Shaping a minibinder for a CGNR zinc finger protein

The starting design was a small helical binder of 66 residues, modelled against a zinc finger CGNR domain-containing protein from Ktedonobacterales. All the structures and binding effects described here were predicted by computation, and none was measured.

Target sequence: MTKERTVSETKARGTESSALFLSGSLALDLVNTEMVVRGKKRDVLSSPDELSHWWQEALAHHPEREHVEGEELAINWTLELLEAVKEVRQALRTLCTHLVEEQAATAEDLEALNRVLSLGYQSLQQTAQGAIIAVYRAHDQQKGRILLPIALSAFRLLTEAERQRLHKCKNERCILFFYDTTKSGTRQWCSLGCLNRSRSIHRYQQIKEQTLQKQKEPAR

Starting design: MTFFERHGASREAEREFARKLREKYGPDADIWEVAMLLFMDPEFSPYFSEEQIDEAELDELLEEVL

Co-folded model of the target and the binder:
């Protein structure tokens, strides 16, 4: 081992309040603000301040996202906005569960997403360089600035992505969703850490079963 | 020392790993494909069955074999 080890050794520091950004999907990153840490469910979005912090990190992870006009303006981070975001998160988690387990969304899933999409509409804008681009505009500037980019991310996931690449983590003790961007489509765990934990769980269960079998067999 | 040597295998085993990685996943294999071949292929998984190998270590292996 000749390589210098640095900040990569500090993995544990983020488990309490750090959000996870596992893939190129803003919608899935919102779903993953609910997670299991050391066997206990945790919600990163515990207050309007935590939502504000999460949003700033989410925008940094998704520079190619669909942009909403005025998104650079201040958002009033209220309890009402937090609850609206959590409601969308729940609808998206239900949708993802149906896609993974049933390979199909329900009409209710699509209606819930369509209600969020209806917060705004697509418009044309010409840049200073003369290019004509699409810009989204919101009927509700507070909700639309955060909810529309999320809903548009889900829209792209449903309409443009290979849905067989959408996974719930194979670790039984994990509730995270991810989109597999590997060339071969072989990723089954949300992280290499969850893969390793799953390997350890199976080994422990195999040892426990072997021990119980030996206790039941007559000694000769 | 190569990654395989550090884990009690041979340099030849690592060369075979590199060959099979390219054969199965192509020249642009990623860290997940490395992990799946390392841990799930019976030719290589016995060398690492008892070991916790983190992401940084898998990145090192990936860079060695590309």
């Amino acid at each position: 081992m000749t390589k210098e080890r640095t900040v990569s050794e500090t993995k544990a520091r983020g488990t309490e309040s750090s959000a996870l950004f596992l893939s190129g999907s803003l919608a899935l990153d919102l779903v993953n603000t609910e997670m299991v840490v050391r066997g206990k469910k945790r919600d990163v979005l515990s207050s309007p301040d935590e939502l504000s912090h999460w949003w700033q990190e989410a925008l940094a992870h998704h520079p190619e996202r669909e942009h909403v006009e005025g998104e650079e303006l201040a958002i009033n981070w209220t309890l009402e906005l937090l609850e609206a975001v959590k409601e969308v998160r729940q609808a998206l988690r239900t949708l993802c569960t149906h896609l993974v387990e049933e390979q199909a969304a329900t009409a209710e899933d699509l209606e819930a997403l369509n209600r969020v999409l209806s917060l705004g509409y697509q418009s044309l804008q010409q840049t200073a360089q003369g290019a004509i681009i699409a810009v989204y505009r919101a009927h509700d500037q507070q909700k639309g600035r955060i909810l529309l980019p999320i809903a548009l991310s889900a829209f792209r996931l449903l309409t443009e992505a290979e849905r067989q690449r959408l996974h719930k983590c194979k670790n039984e003790r994990c509730i995270l969703f991810f989109y597999d961007t590997t060339k071969s489509g072989t990723r089954q765990w949300c992280s290499l850490g969850c893969l390793n934990r799953s390997r350890s769980i199976h080994r422990y269960q195999q040892i426990k079963e072997q021990t119980l079998q030996k206790q039941k067999e007559p000694a000769r | 020392m190569t990654f395989f040597e550090r884990h009690g295998a041979s340099r030849e085993a690592e060369r075979e790993f590199a060959r099979k990685l390219r054969e199965k996943y192509g020249p642009d294999a990623d860290i997940w494909e490395v992990a799946m071949l390392l841990f799930m292929d019976p030719e290589f998984s016995p060398y690492f069955s008892e070991e916790q190998i983190d992401e940084a270590e898998l990145d090192e292996l990936l860079e060695e074999v590309l």

The binder sat against a loop and the helix that follows it, spanning target residues T182 to R203. Binder Y25, in helix 2, met the target loop. Helix 3 laid W32, M36, F39 and M40 against a largely hydrophobic surface that included target W189, L192 and L195. The binder loop from F48 to I53 made polar contacts along the target helix, and helix 4 reached target L192. Each step altered the parent sequence, meaning the best design up to that point, and was compared with it. A change was carried forward only if the variant ranked higher.

The first step was F39N, in helix 3, where the phenylalanine rested against target L195 and R199. Computed binding went down, and the variant could not be placed reliably on the target. A short, polar asparagine probably could not cover the leucine and the arginine's hydrocarbon stem as the ring had.

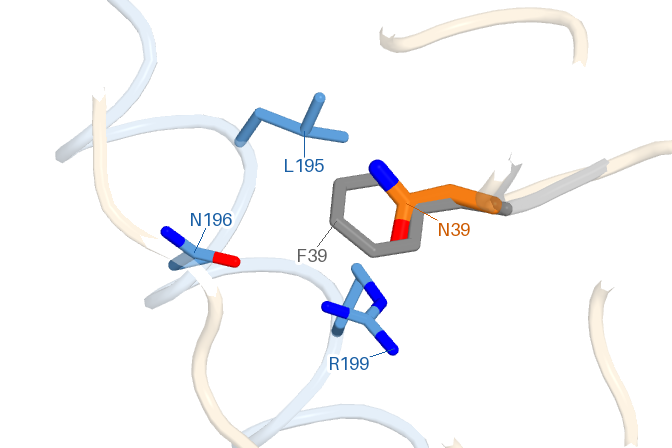
F39N overlaid on the parent's pose near target L195, N196 and R199, with the old side chain gray, the new one orange and target residues blue. In every panel, a dashed line is a polar contact in that particular model; the discussion ignores those that don't recur across predictions.

Step 2, E50Y, replaced a loop glutamate that formed a salt bridge with target R203. The variant ranked lower, and its position on the target was uncertain. In this parent, the aromatic ring apparently did not make up for the lost charge pair.

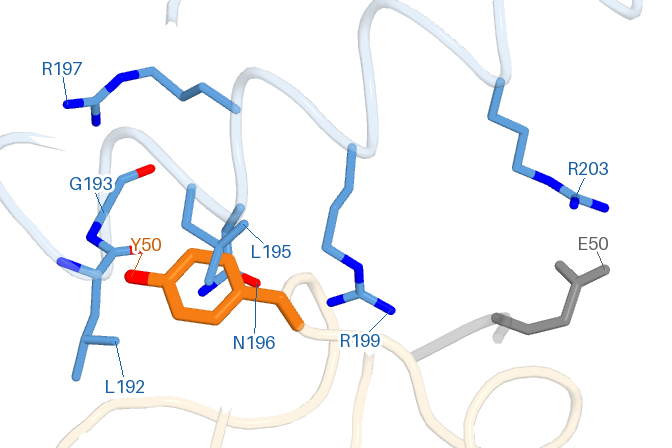
E50Y overlaid on the parent's pose, with target residues including N196, R199 and R203.

In step 3, D30F put a large ring in the loop before helix 3, where the aspartate only grazed target T182 and K183. This was predicted to be strongly deleterious. No dependable model of the complex emerged, but the size of the effect suggested that even this lightly touching position was sensitive to bulk or to the loss of its carboxylate.

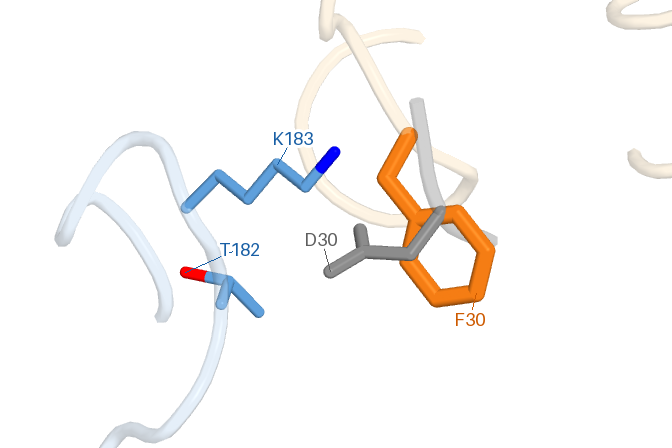
D30F beside target T182 and K183.

Step 4 combined A29D and Q52S, both in loops. A29 brushed target K183, and Q52 hydrogen-bonded to target S200. Computed binding fell sharply, leaving the binding geometry unresolved. Serine may have been too short to reach S200, or aspartate may have disturbed its loop; the two effects could not be separated.

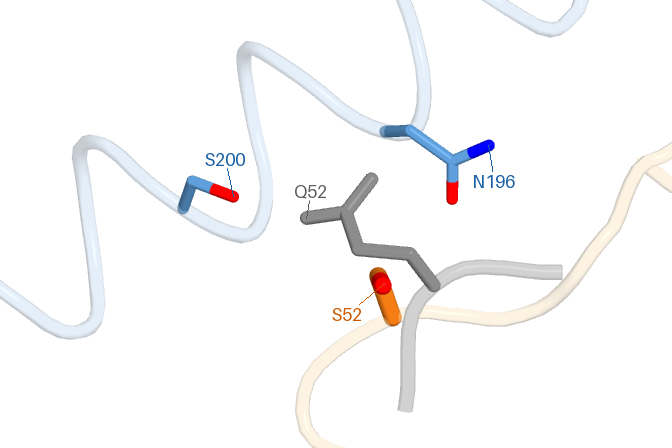
Q52S overlaid on the parent's pose near target N196 and S200.

Step 5 was W32E. This helix 3 tryptophan nestled among target T182, R187, W189, S191 and L192. The change was predicted to diminish binding greatly, and the binder found no well-defined placement. Glutamate offers little of the indole's flat nonpolar surface, and burying its charge here would probably be costly.

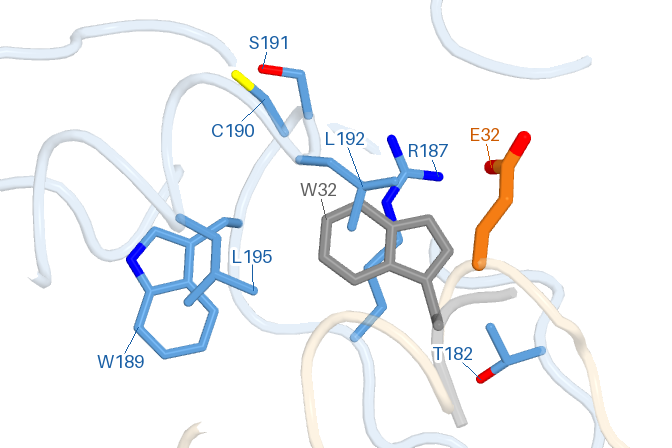
W32E overlaid on the parent's pose among target T182, R187, W189, S191 and L192.

In step 6, E55R reversed the charge of a helix 4 residue that leaned on target L192. It ranked lower and gave no trustworthy pose. The target helix is rich in arginine, so added positive charge may have been unwelcome, though the contact with leucine did not itself explain the result.

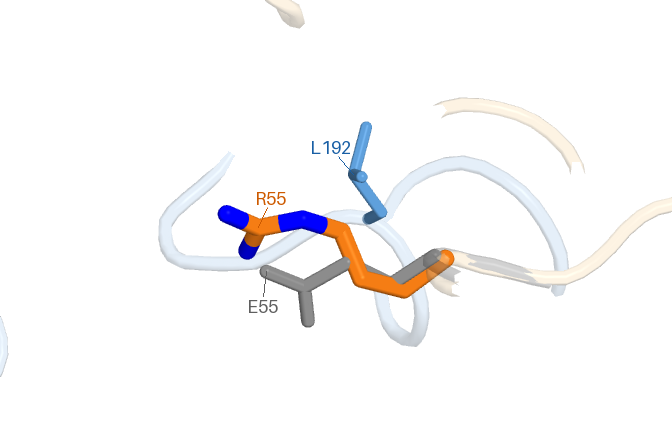
E55R overlaid on the parent's pose beside target L192.

Step 7, E60D, shortened a helix 4 side chain that had no lasting contact with the target. Computed binding went down, again without a settled pose. The contacts offered no explanation, although aspartate is generally less favorable in a helix than glutamate.

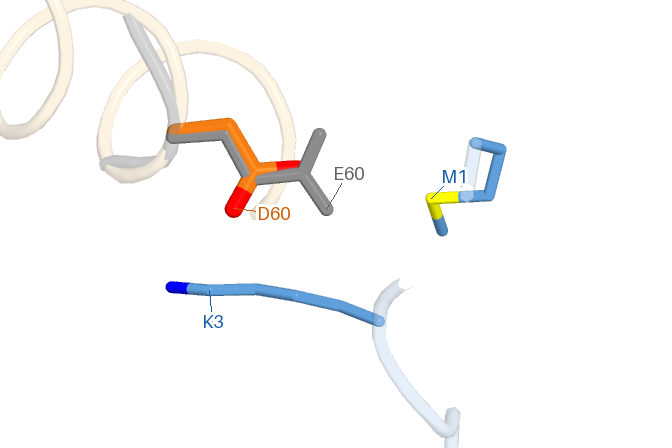
E60D overlaid on the parent's pose, with target M1 and K3.

Step 8 made the change I53L in the loop before helix 4, where the isoleucine's backbone hydrogen-bonded to target N196. This was predicted to be beneficial, and the variant became the parent sequence. Leucine kept the same bond, while binder I31 lost contact with target L192. No new contact accounted for the gain; moving the side chain's branch away from the backbone may have suited the loop's shape.

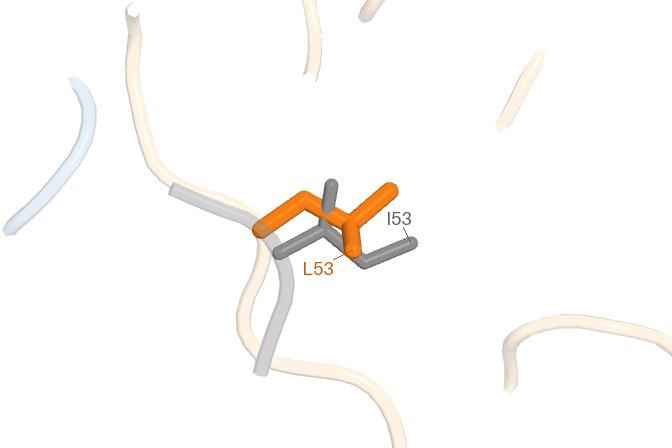
I53L, with the old binder overlaid on the new pose and no target residue near enough to be drawn.

Step 9 was E33A, in helix 3, removing a glutamate that hydrogen-bonded to target S184. Computed binding went up by a large margin, and the change was carried forward. The backbone of A33 now bonded to target T186, and binder Y25 also came against T186. Binder D28 formed a backbone-to-backbone hydrogen bond with target S184, and binder D30 bonded to the backbone of that serine. The long glutamate had probably held the target loop away, so giving up its hydrogen bond allowed a closer fit.

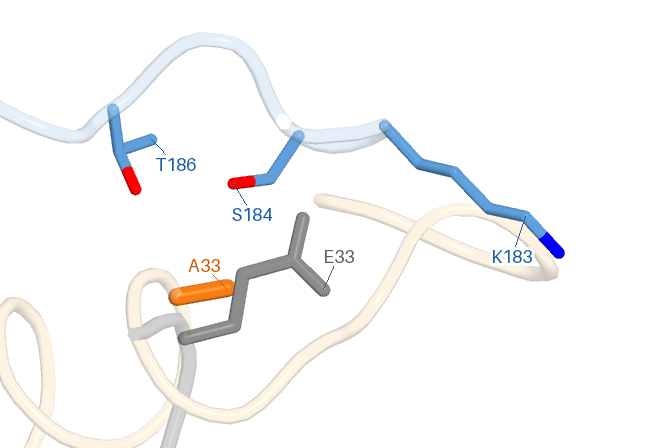
E33A beside target K183, S184 and T186.

Step 10 lengthened two loop aspartates with D28E and D30E. D28 lay against target K183 and paired its backbone with that of S184, while D30 bonded to the backbones of both and to the S184 side chain. The variant ranked far lower. E28 gained a salt bridge with K183 and E30 bonded to target T182 and S184, but the bonds to the target backbone disappeared, as did binder M36's contact with target L195. The new polar contacts seemed a poor trade for the close backbone fit.

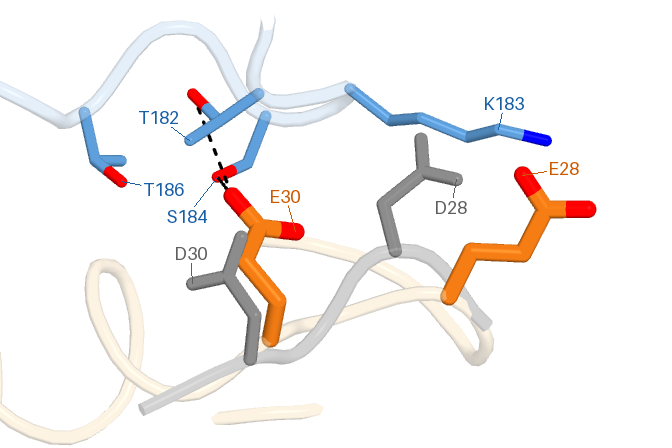
D28E and D30E with target T182, K183, S184 and T186.

In step 11, D30L exchanged that same aspartate, with its bonds to target K183 and S184, for a nonpolar residue of similar shape. The change was predicted to diminish binding severely, and the complex could not be modelled with confidence. Leucine's side chain cannot accept hydrogen bonds, so shape alone appeared insufficient.

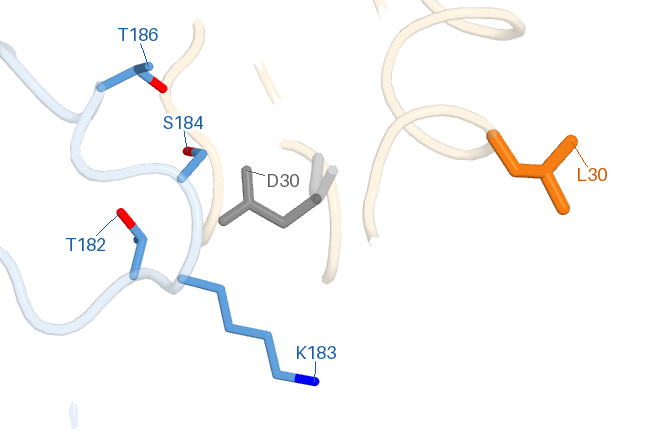
D30L overlaid on the parent's pose near target T182, K183, S184 and T186.

Step 12 paired D30E with S49W. D30 held target K183 and S184 as before, and loop residue S49 bonded through its backbone to target R203. Computed binding dropped steeply. W49 kept that bond, spread over target R203, Q206 and I207, and hydrogen-bonded to Q206. E30, however, merely rested on target T182, and the bonds from binder D28 to target S184 and from binder Q52 to target S200 were lost. Loosening at the target loop probably outweighed the added surface, although the tryptophan was never tested alone.

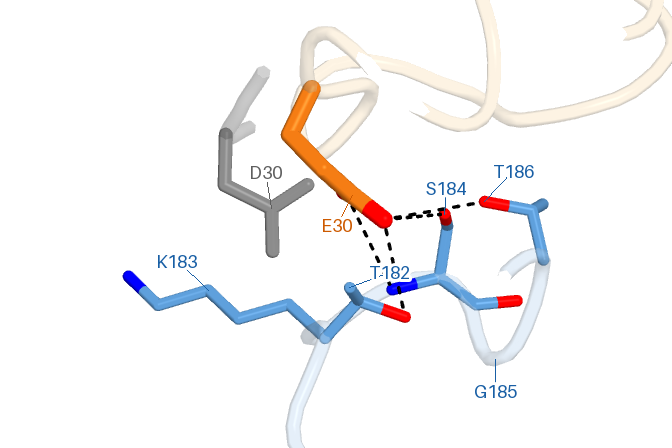
D30E near target T182, K183, S184 and T186.

Step 13 changed adjacent loop residues with E50Y and E51A. In this parent, E50 lay against target R203 without a salt bridge, and the backbone of E51 bonded to target R199. The pair was predicted to boost binding, and both changes entered the parent sequence. Y50 and A51 preserved those contacts, and binder S49 gained a backbone bond to R199. Tyrosine can lie flat along an arginine, and a backbone bond needs no long side chain. Since E50Y alone had ranked lower in step 2, the difference could have come from E51A or from the changes adopted in between.

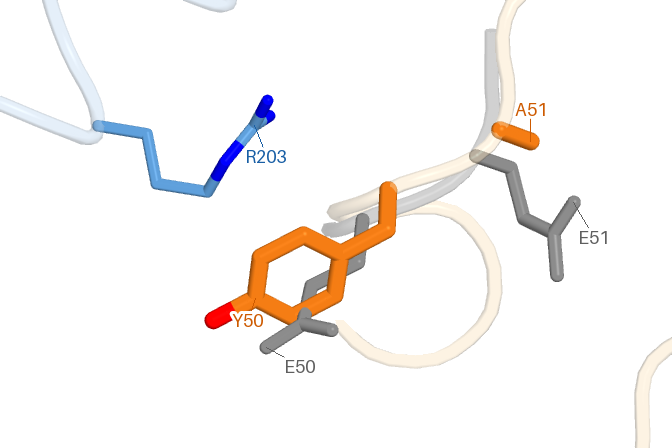
E50Y and E51A with target R203.

Step 14, D30G, removed the side chain that bonded to target K183 and S184. It was predicted to be highly deleterious. Glycine made no persistent contact, and the backbone bonds from binder D28 to target S184 and from binder W32 to target T186 went too. Taken with the phenylalanine, leucine and glutamate variants, this suggested that the position needed both aspartate's polar group and its short reach.

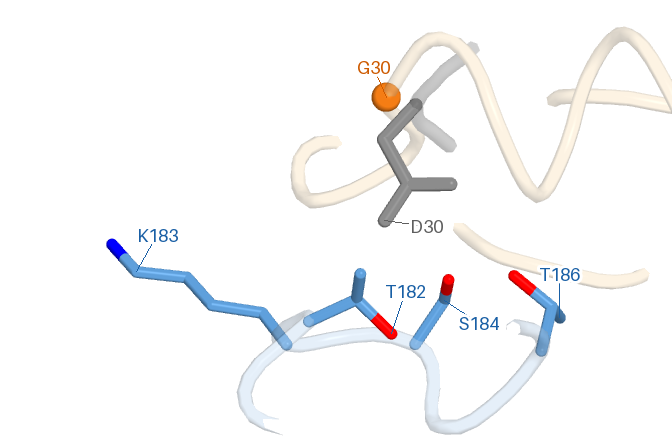
D30G with target T182, K183, S184 and T186.

Step 15 brought together Y50V and E55D. Y50 rested on target R203, and E55 sat close to the like charge of target E9. The variant ranked lower. V50 still touched R203, while D55 lay against target L192 and no longer crowded E9. Any relief of repulsion may have been outweighed by valine's smaller surface or aspartate's weaker helix preference.

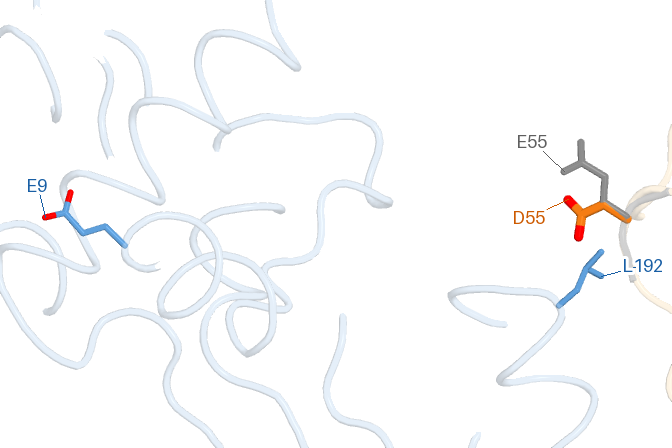
E55D with target E9 and L192.

In step 16, A33S added a hydroxyl to the helix 3 alanine whose backbone bonded to target T186. Computed binding went down. Serine kept that bond, but binder Y25 lost contact with target S184 and binder W32 lost its backbone bond to T186. With alanine ahead of both glutamate and serine, this spot appeared to prefer a small, nonpolar, helix-favoring residue.

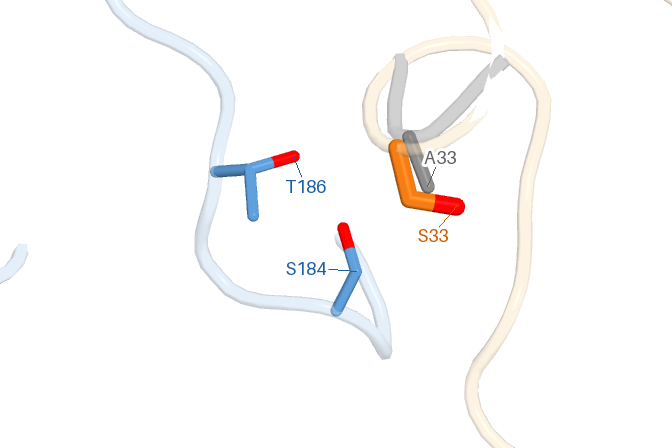
A33S beside target S184 and T186.

Step 17 was L58A, trimming a helix 4 leucine that pressed against target L192. The variant ranked higher and became the parent sequence. Alanine only skimmed L192, and the contacts of binder W32 with target T182 and of binder Q52 with target S200 were lost. These losses did not explain the gain, though less bulk may have let the binder settle more comfortably around L192.

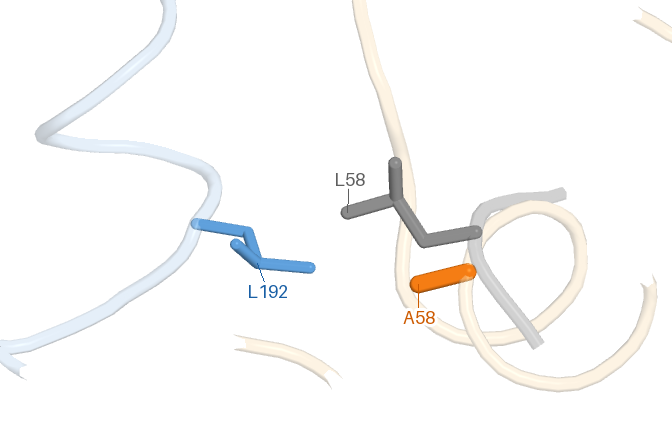
L58A beside target L192.

Step 18 combined A58V and D59E in helix 4. A58 lightly touched target L192, and D59 had no regular partner on the target. Together they were predicted to diminish binding markedly. Neither new residue held a contact, yet the bonds from binder D28 and D30 to the backbones of target S184 and K183, respectively, were lost, along with binder M36's contact with target W189. Valine's branching may have strained the helix and shifted the binder, but D59E could also have contributed.

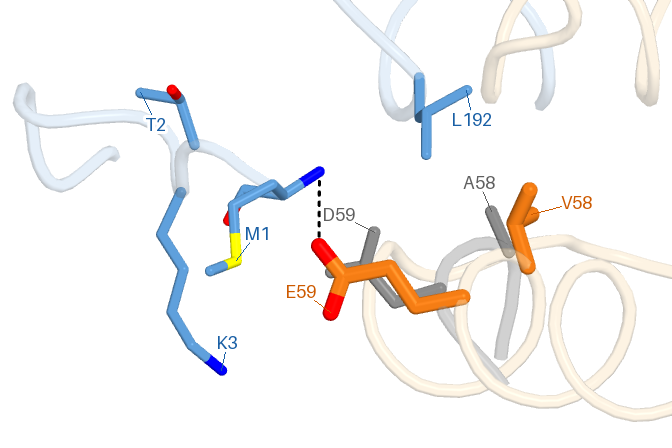
A58V and D59E with target M1, T2, K3 and L192.

The best design overall came from step 17 and carried E33A, E50Y, E51A, I53L and L58A. It ranked far higher than the starting design, and its interface was predicted with confidence.

Final design: MTFFERHGASREAEREFARKLREKYGPDADIWAVAMLLFMDPEFSPYFSYAQLDEAEADELLEEVL

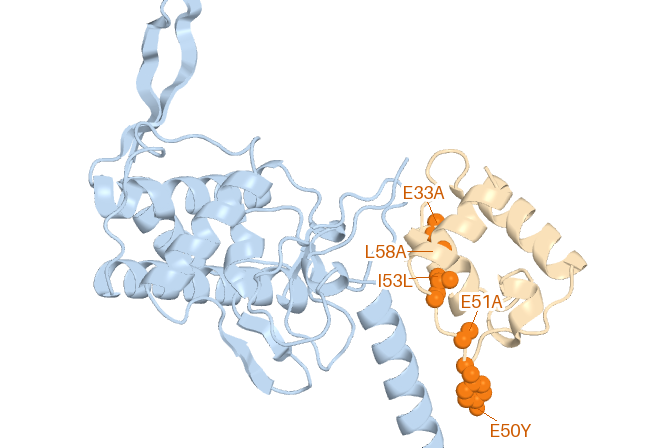
The whole final complex, with the target pale blue, the binder pale orange and the side chains that differ from the start as orange spheres.

For this target, the predictions favored a close polar fit to the loop at K183 to T186, made by binder Y25, the backbone of D28 and above all an aspartate at position 30, with a small alanine at 33 leaving room. They favored large hydrophobic side chains in the middle: binder W32 against target W189, L192 and L195, M36 against W189, and F39 against L195 and R199. Along the target helix, they favored backbone hydrogen bonds from binder positions 48, 49, 51 and 53 to target N196, R199 and R203, with leucine at 53 and with tyrosine at 50 accompanied by alanine at 51. Near target L192, glutamate at binder position 55 and alanine at 58 fared best. They disfavored replacing D30, putting polar residues in place of the aromatics at 32 and 39, placing arginine at 55, and gaining side-chain contacts at the expense of the backbone bonds to the target loop.